The target is the [ribosomal protein bS18]-alanine N-acetyltransferase from Magnetococcus.

Target sequence, possibly one domain of the protein: MMHISPLLSHHCEALARLDYHISPRPWTQAMFAEELGAQSVALVAQQDRVLLGFAIARDQYASWHVMTLGVDPQQRRQGYGGQLMRALIQGVAKRGGAELELEVRASNGAAIGLYEQLGFKHLGVRPRYYPLGQHGREDAVLMGLALGADTINQ

Starting minibinder sequence: MSIAKAALIIAILMLLKAKNEKQVKAVEEILKELLRYVHKDSKLYRVIRRILELIKEDKDHGEIIRSEWFKRKLKRILEALKREEISEEDVVVR

Folding the sequences together gives this model.
Amino acid sequence: MMHISPLLSHHCEALARLDYHISPRPWTQAMFAEELGAQSVALVAQQDRVLLGFAIARDQYASWHVMTLGVDPQQRRQGYGGQLMRALIQGVAKRGGAELELEVRASNGAAIGLYEQLGFKHLGVRPRYYPLGQHGREDAVLMGLALGADTINQ
Amino acid sequence: MSIAKAALIIAILMLLKAKNEKQVKAVEEILKELLRYVHKDSKLYRVIRRILELIKEDKDHGEIIRSEWFKRKLKRILEALKREEISEEDVVVR
Repeated sequence: MMHISPLLSHHCEALARLDYHISPRPWTQAMFAEELGAQSVALVAQQDRVLLGFAIARDQYASWHVMTLGVDPQQRRQGYGGQLMRALIQGVAKRGGAELELEVRASNGAAIGLYEQLGFKHLGVRPRYYPLGQHGREDAVLMGLALGADTINQ
Repeated sequence: MSIAKAALIIAILMLLKAKNEKQVKAVEEILKELLRYVHKDSKLYRVIRRILELIKEDKDHGEIIRSEWFKRKLKRILEALKREEISEEDVVVR
């Protein structure tokens, strides 16, 4: 059974290995370790002691920001991304965050759809924000979620 | 309102009105100087560091002066600062 829990220092090396298979720009062990402080909500998803994914948000003063979200490619289509994001939203709301923001590749329709289902709204575009290897750049869609008392009860 | 908070608010307003790189660089230098007078563990220090990071991050993605996402971030920081009580304990006396 999948379980979501706080990211701890002993997870960081394994998360870096996991992210190497997920992201074109994988986080290092040190980058995960930077999010162990009080300014972050950092979560891992596990099943039978196997790390399946992670979600991290950081307090950027005026709003919280999703720094990274990843799910093991072999475990996709099981709703783990949504479960991680719901837990992240709850954690940020419990910390008193009023807004949670993110950037996502304009081409990533599946992620955008998930965020819309979670209540995120489109806030704008950062033109040519993401590299596309050596062939150009892609826009980022900026999305945000307003947090309130109902967020905490969900 | 503390002197450091007032100086930061002014710097943000100058950055929102900046029309060229010279003006952005002038605000950047003001922010760096302000860090010397703010306690490293304070929220004010963290806000100044965040704004400096935003300036650096945007240099690779286009013109910071015309960036709507940059201006939106600054305006939200400004709103939060106006609501927040900043104590004199956040300021390092020289």

All structures and effects described here come from a prediction model and may not reflect real binding.

## Design 1: V47A/H61L/R76K

Binder Val47 and His61 sit in helix 3, and Arg76 in helix 4. The starting design has no reliable placement on the target, so their contacts are unknown. With these changes it is a far better predicted binder and becomes the current lead. Ala47 rests against target Tyr61, Lys76 forms a salt bridge with target Glu99, and binder Leu61 makes no consistent contact. A small side chain may leave room for the tyrosine ring, but no single change can take the credit.

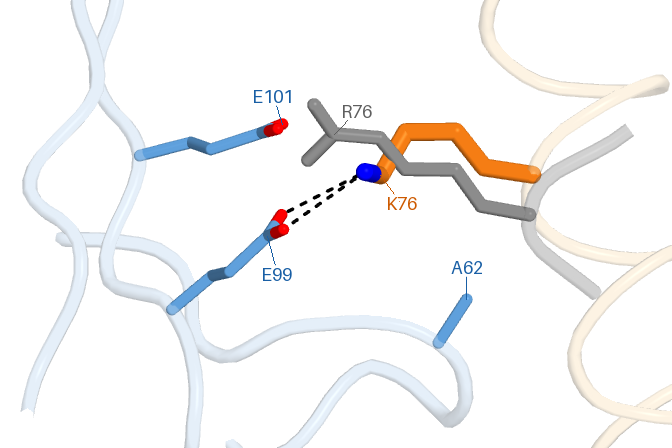
R76K near target Ala62, Glu99 and Glu101, with the old side chain in gray, the new one in orange and target residues in blue. Throughout, dashed lines are the polar contacts of just the one model drawn; the text follows the consensus of the predictions, so the two can differ.

## Design 2: R50K/E84P

Binder Arg50, in helix 3, lies against target Gln60 and hydrogen-bonds to it. Loop residue Glu84 does the same with target Tyr61. The pair is predicted to be strongly deleterious, and the model cannot place the binder reliably. Proline cannot make glutamate's hydrogen bond and constrains the backbone, although the lysine may also contribute.

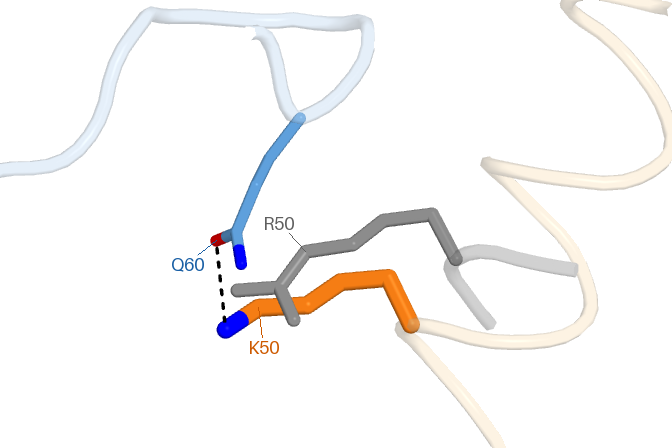
R50K beside target Gln60.

## Design 3: E57K/W69Y/E84K

Target Arg126 forms a salt bridge with Glu57 of binder helix 3 and packs against Trp69 of helix 4. Binder Glu84 contacts target Tyr61. This is a much poorer predicted binder, with no dependable docking position. Lys57 would put a positive charge near an arginine, a plausible cause, but the other changes cannot be judged separately.

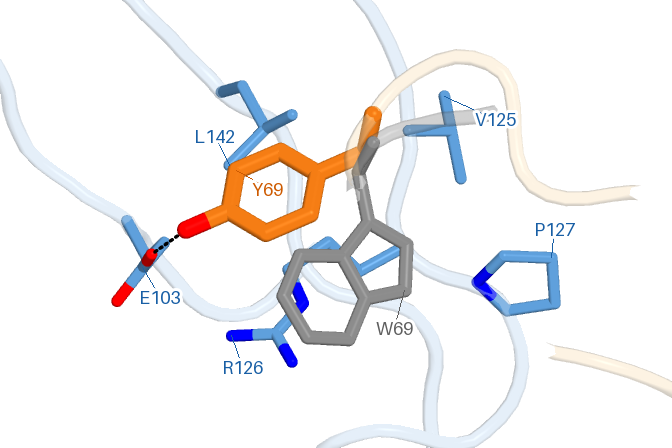
W69Y with target Glu103, Val125, Arg126, Pro127 and Leu142.

## Design 4: D58R

Binder Asp58, in helix 3, only grazes target Arg126. Reversing its charge is predicted to be neutral, so the current lead stays. The new arginine has no lasting target contact, suggesting that this position lies outside the working interface.

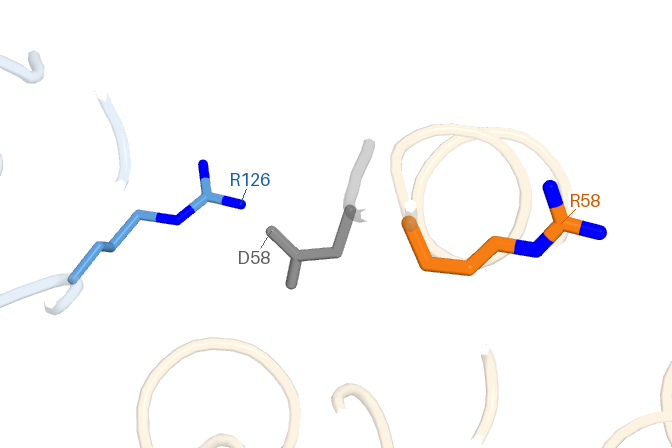
D58R near target Arg126.

## Design 5: K59I/A80Q/E84M

Binder Lys59, in helix 3, has no regular partner on the target. Ala80, in helix 4, nestles against target Tyr61 and Ala62, while Glu84 hydrogen-bonds to that tyrosine. Together the changes give a poorer predicted binder. Ile59 also stays clear of the target, Gln80 keeps Tyr61 but loses Ala62, and Met84 merely brushes the ring. Extra bulk at 80 or the missing hydrogen bond could be responsible.

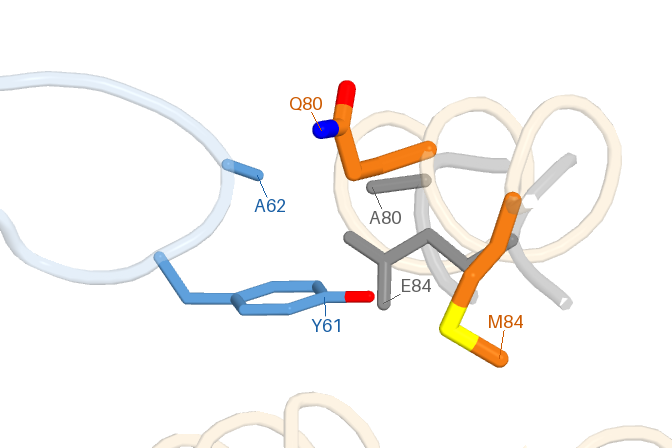
A80Q and E84M beside target Tyr61 and Ala62.

## Design 6: A47L/L81K/E84N

All three binder positions meet target Tyr61: Ala47 through packing, Leu81 of helix 4 through a light touch, and Glu84 through packing and a hydrogen bond. The combination is predicted to be highly deleterious, leaving the binding mode uncertain. Leucine at 47 may crowd the ring, while lysine at 81 would bring charge into a largely nonpolar contact.

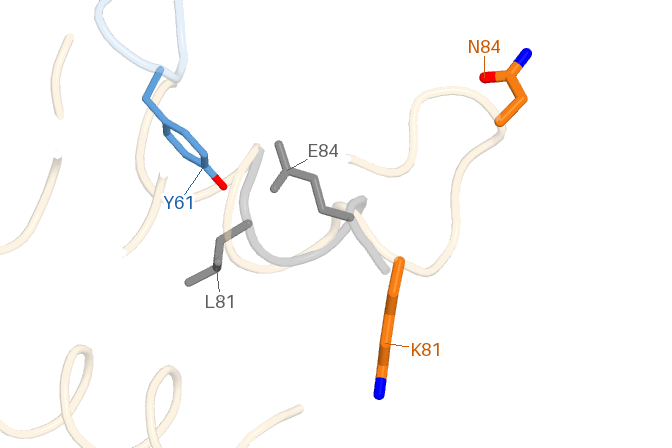
E84N and L81K near target Tyr61, with the variant overlaid on the earlier design's pose.

## Design 7: K43H/A47S

In binder helix 3, Lys43 skims target Tyr61 and Ala47 sits against it. These modest substitutions make a far poorer predicted binder, and no reliable complex emerges. Serine's hydroxyl may be hard to satisfy against the ring, or histidine may fit badly at 43.

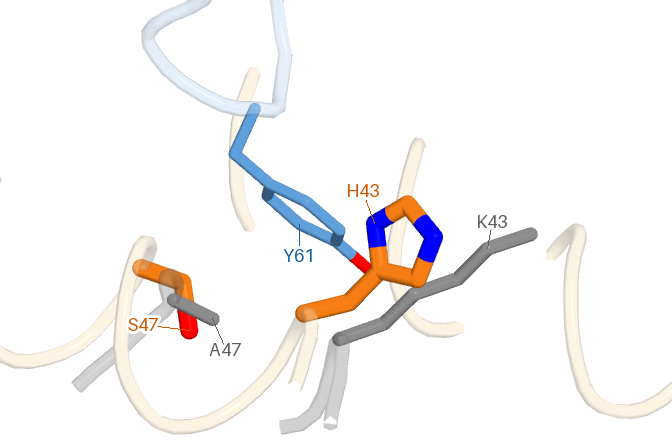
A47S and K43H around target Tyr61.

## Design 8: R46K

Binder Arg46, in helix 3, forms a salt bridge with target Asp59 and leans on target Gln39 and Tyr61. Lysine is predicted to be neutral here and is not carried forward. It loses Gln39 but keeps the salt bridge and the tyrosine contact, so a long, positive side chain seems sufficient in this design.

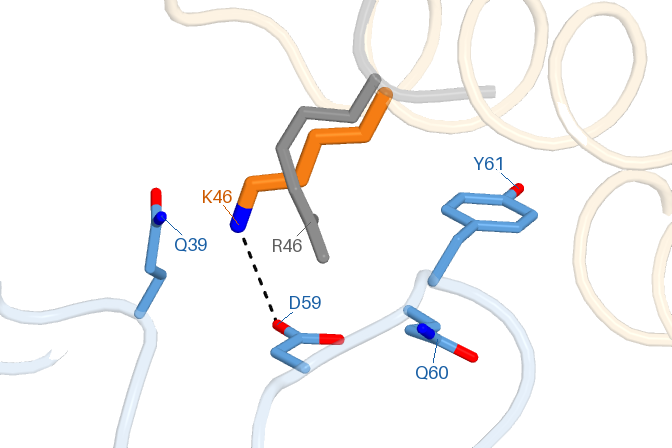
R46K with target Gln39, Asp59, Gln60 and Tyr61.

## Design 9: R50I/R72E

Binder Arg50 hydrogen-bonds to target Gln60. Arg72, in helix 4, pairs with target Glu101 and packs against target Leu123 and Leu142. The result is a poorer predicted binder whose position on the target is unresolved. Turning a salt bridge into a pair of like charges is the likelier problem, though R50I is not tested alone.

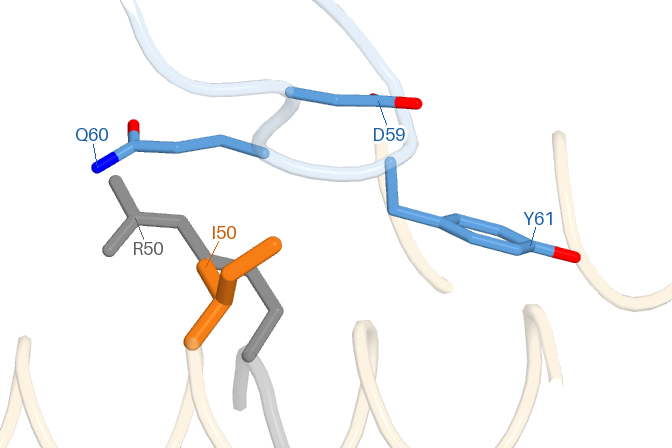
R50I near target Asp59, Gln60 and Tyr61.

## Design 10: E57N/W69A/A80P

Binder Glu57 and Trp69 both engage target Arg126, and binder Ala80 contacts target Tyr61 and Ala62. Changing all three is predicted to be severely deleterious, and the model finds no convincing arrangement. Proline lacks the backbone NH that a helix needs and may distort helix 4. The changes facing Arg126 could add to the damage.

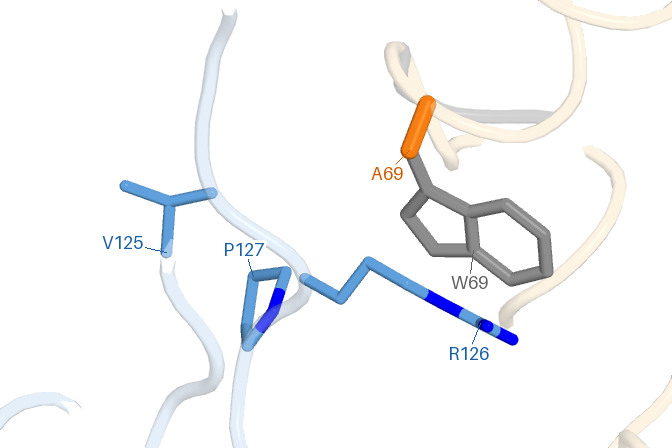
W69A with target Val125, Arg126 and Pro127, the variant superimposed on the earlier design's pose.

## Design 11: K76Y

Binder Lys76 forms a salt bridge with target Glu99. With tyrosine in its place, the design is a poorer predicted binder. The ring lies against target Glu101, but the salt bridge is gone. This isolated change suggests that the acidic patch prefers a positive charge to aromatic packing.

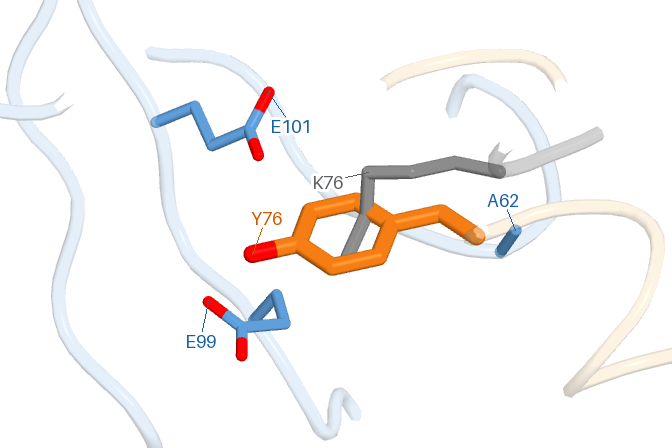
K76Y near target Ala62, Glu99 and Glu101.

## Design 12: R50T/W69Y

Binder Arg50 packs and hydrogen-bonds with target Gln60, while Trp69 lies on target Arg126. The pair is predicted to be beneficial, and this becomes the current lead.

Thr50 still touches Gln60, without the hydrogen bond, and Tyr69 reaches target Leu142 as well as Arg126. Elsewhere, binder Arg46 gains packing on target Asp59, binder Glu53 pairs with target Arg58, and binder Leu61 meets target Tyr129. Binder Arg72 loses target Leu123, and binder Ala80 loses target Ala62. Smaller side chains may let the helices settle differently, though neither change is isolated. Since W69Y also appears in design 3, the lysines there now look the likelier culprits.

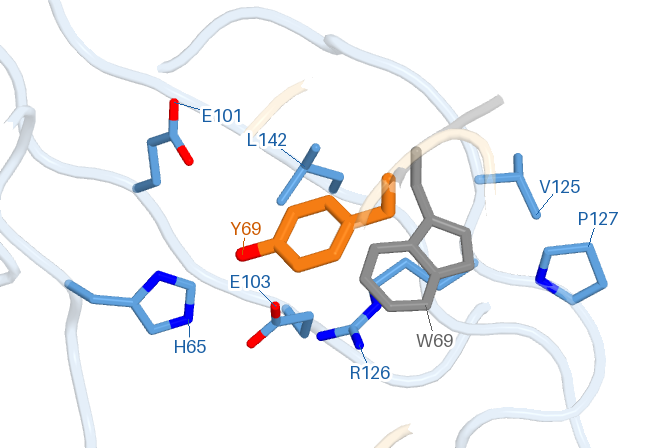
W69Y with target His65, Glu101, Glu103, Val125, Arg126, Pro127 and Leu142.

## Design 13: Y69N

Binder Tyr69 rests on target Arg126 and Leu142. Asparagine makes a better predicted binder, which takes over as the current lead.

Asn69 keeps only Arg126. However, binder Lys73 gains a hydrogen bond to target His65, binder Arg46 trades its salt bridge with target Asp59 for a hydrogen bond to that residue's backbone, and binder Ala80 regains target Ala62. Binder Lys43 eases off target Tyr61, and binder Glu57 loses its salt bridge to Arg126. A ring is apparently unnecessary at 69, and a compact polar residue may help helix 4 sit against this charged surface.

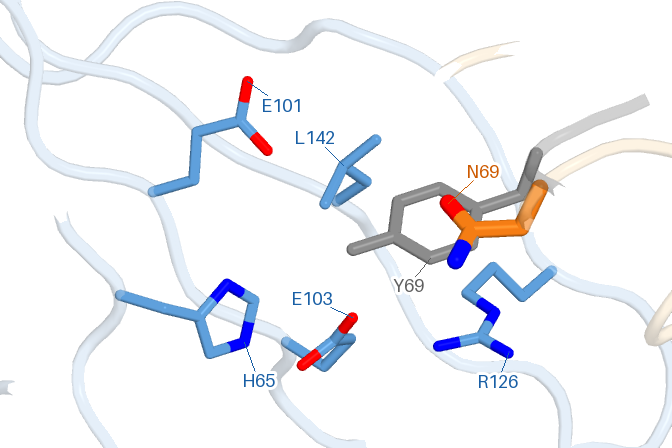
Y69N with target His65, Glu101, Glu103, Arg126 and Leu142.

## Design 14: K43Y

Binder Lys43 makes only glancing contact with target Tyr61. Tyrosine is predicted to be strongly deleterious. The new ring does pack on Tyr61, but binder Arg46 rearranges. It gains Tyr61 and a salt bridge to target Asp59, while losing target Gln39 and both its packing and backbone hydrogen bond with Asp59. The ring may disturb a better arrangement nearby, so an added contact need not help.

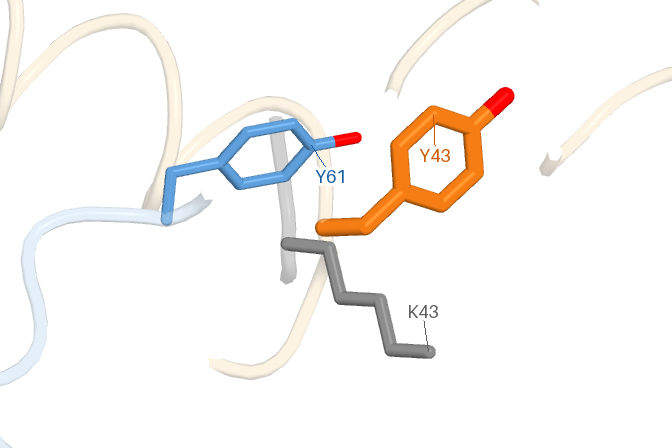
K43Y beside target Tyr61.

## Design 15: E63H

Binder Glu63, in helix 4, has no consistent contact with the target. The change is predicted to be neutral and is not kept. The histidine also stays out of the interface. Binder Glu57 recovers its salt bridge with target Arg126 to no evident benefit, suggesting that this pairing is optional.

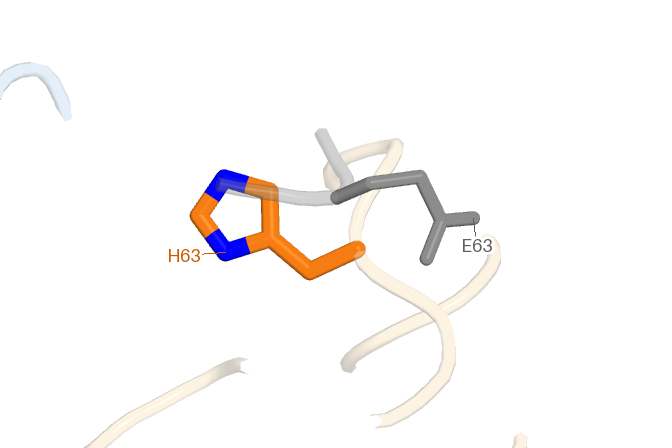
E63H, with no target residue close enough to be drawn.

## Design 16: D58F

In the current lead, binder Asp58 has no stable target contact. Phenylalanine gives neither a better nor a poorer predicted binder, so aspartate stays. The ring finds no partner either. As in design 4, the chemistry here seems to matter little.

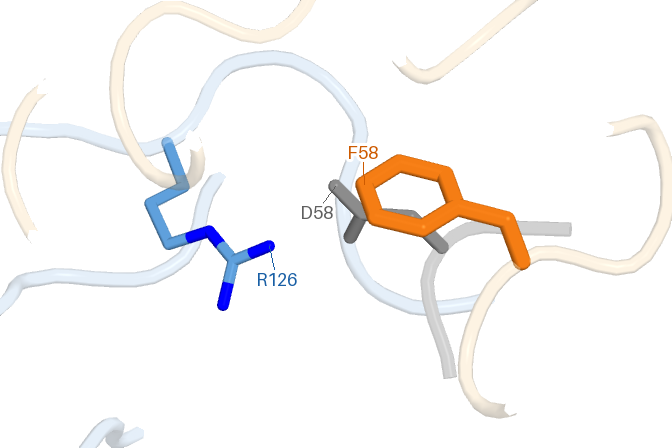
D58F near target Arg126.

## Design 17: K73G

Binder Lys73, in helix 4, hydrogen-bonds to target Gln60 and His65. Glycine yields a much poorer predicted binder. Both bonds disappear, and binder Arg46 gives up target Gln39 and its backbone bond to target Asp59 for a salt bridge with Asp59. A new hydrogen bond from binder Lys76 to target Ser63 does not compensate. Lys73 probably anchors the helix, which glycine may also destabilize.

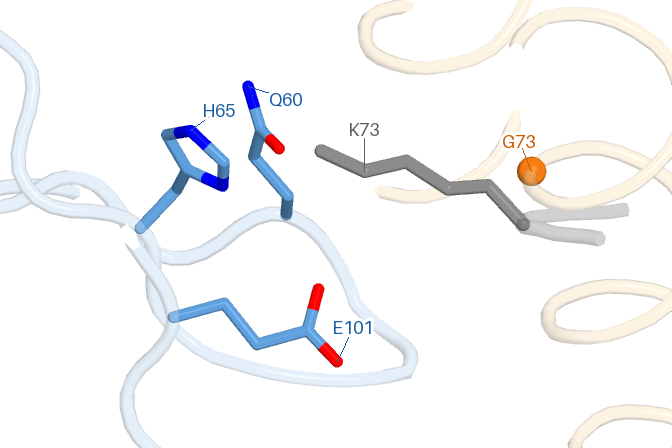
K73G with target Gln60, His65 and Glu101.

## Design 18: I65V/K76H/E84M

In binder helix 4, Ile65 lightly touches target Pro127, Arg128 and Tyr129, while Lys76 now forms salt bridges with both target Glu99 and Glu101. Binder Glu84 just reaches target Tyr61. The trio is predicted to be highly deleterious, with no trustworthy placement. Histidine is shorter than lysine and mostly uncharged at neutral pH, so lost salt bridges are a likely cause. That agrees with design 11, although the other changes may contribute.

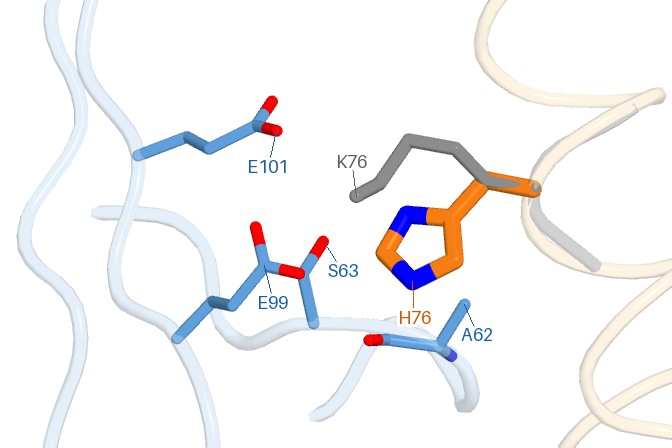
K76H with target Ala62, Ser63, Glu99 and Glu101, the variant overlaid on the earlier design's pose.

## The overall best and what the target wants

Design 13 is the best overall, carrying V47A/R50T/H61L/W69N/R76K. It is a far better predicted binder than the start, with a confidently modelled interface.

Final sequence: MSIAKAALIIAILMLLKAKNEKQVKAVEEILKELLRYVHKDSKLYRAIRTILELIKEDKDLGEIIRSENFKRKLKKILEALKREEISEEDVVVR

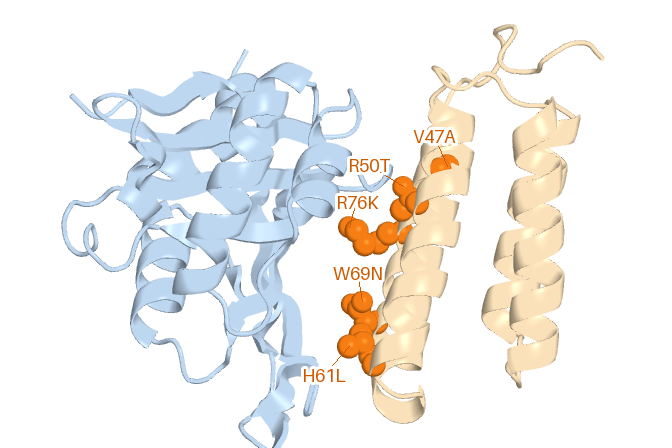
The whole final complex, with the target in pale blue, the binder in pale orange and side chains that differ from the start as orange spheres.

The predictions favor long, positive side chains along binder helix 4: Arg72 for target Glu101, Lys73 for target Gln60 and His65, and Lys76 for target Glu99 and Glu101. Single changes support this directly at 73 and 76. At 69, compact, polar asparagine is preferred to tyrosine against target Arg126.

Target Tyr61 appears to want a close nonpolar fit, with small binder Ala47 and Ala80 alongside the larger Ile77 and Leu81, though none of these is tested alone. Along binder helix 3, Arg46 holds target Gln39 and Asp59, and lysine serves about as well in an earlier lead. Binder Thr50 packs against target Gln60, binder Glu53 pairs with target Arg58, and binder Leu61 covers target Tyr129. Binder positions 58 and 63 tolerate the substitutions tried.

The predictions most clearly disfavor tyrosine at binder position 43 or 76 and glycine at 73. Combined changes also caution against reversing the charge at 57 or 72, putting proline in helix 4, adding bulk or polarity at 47, 80 or 81, and replacing Glu84.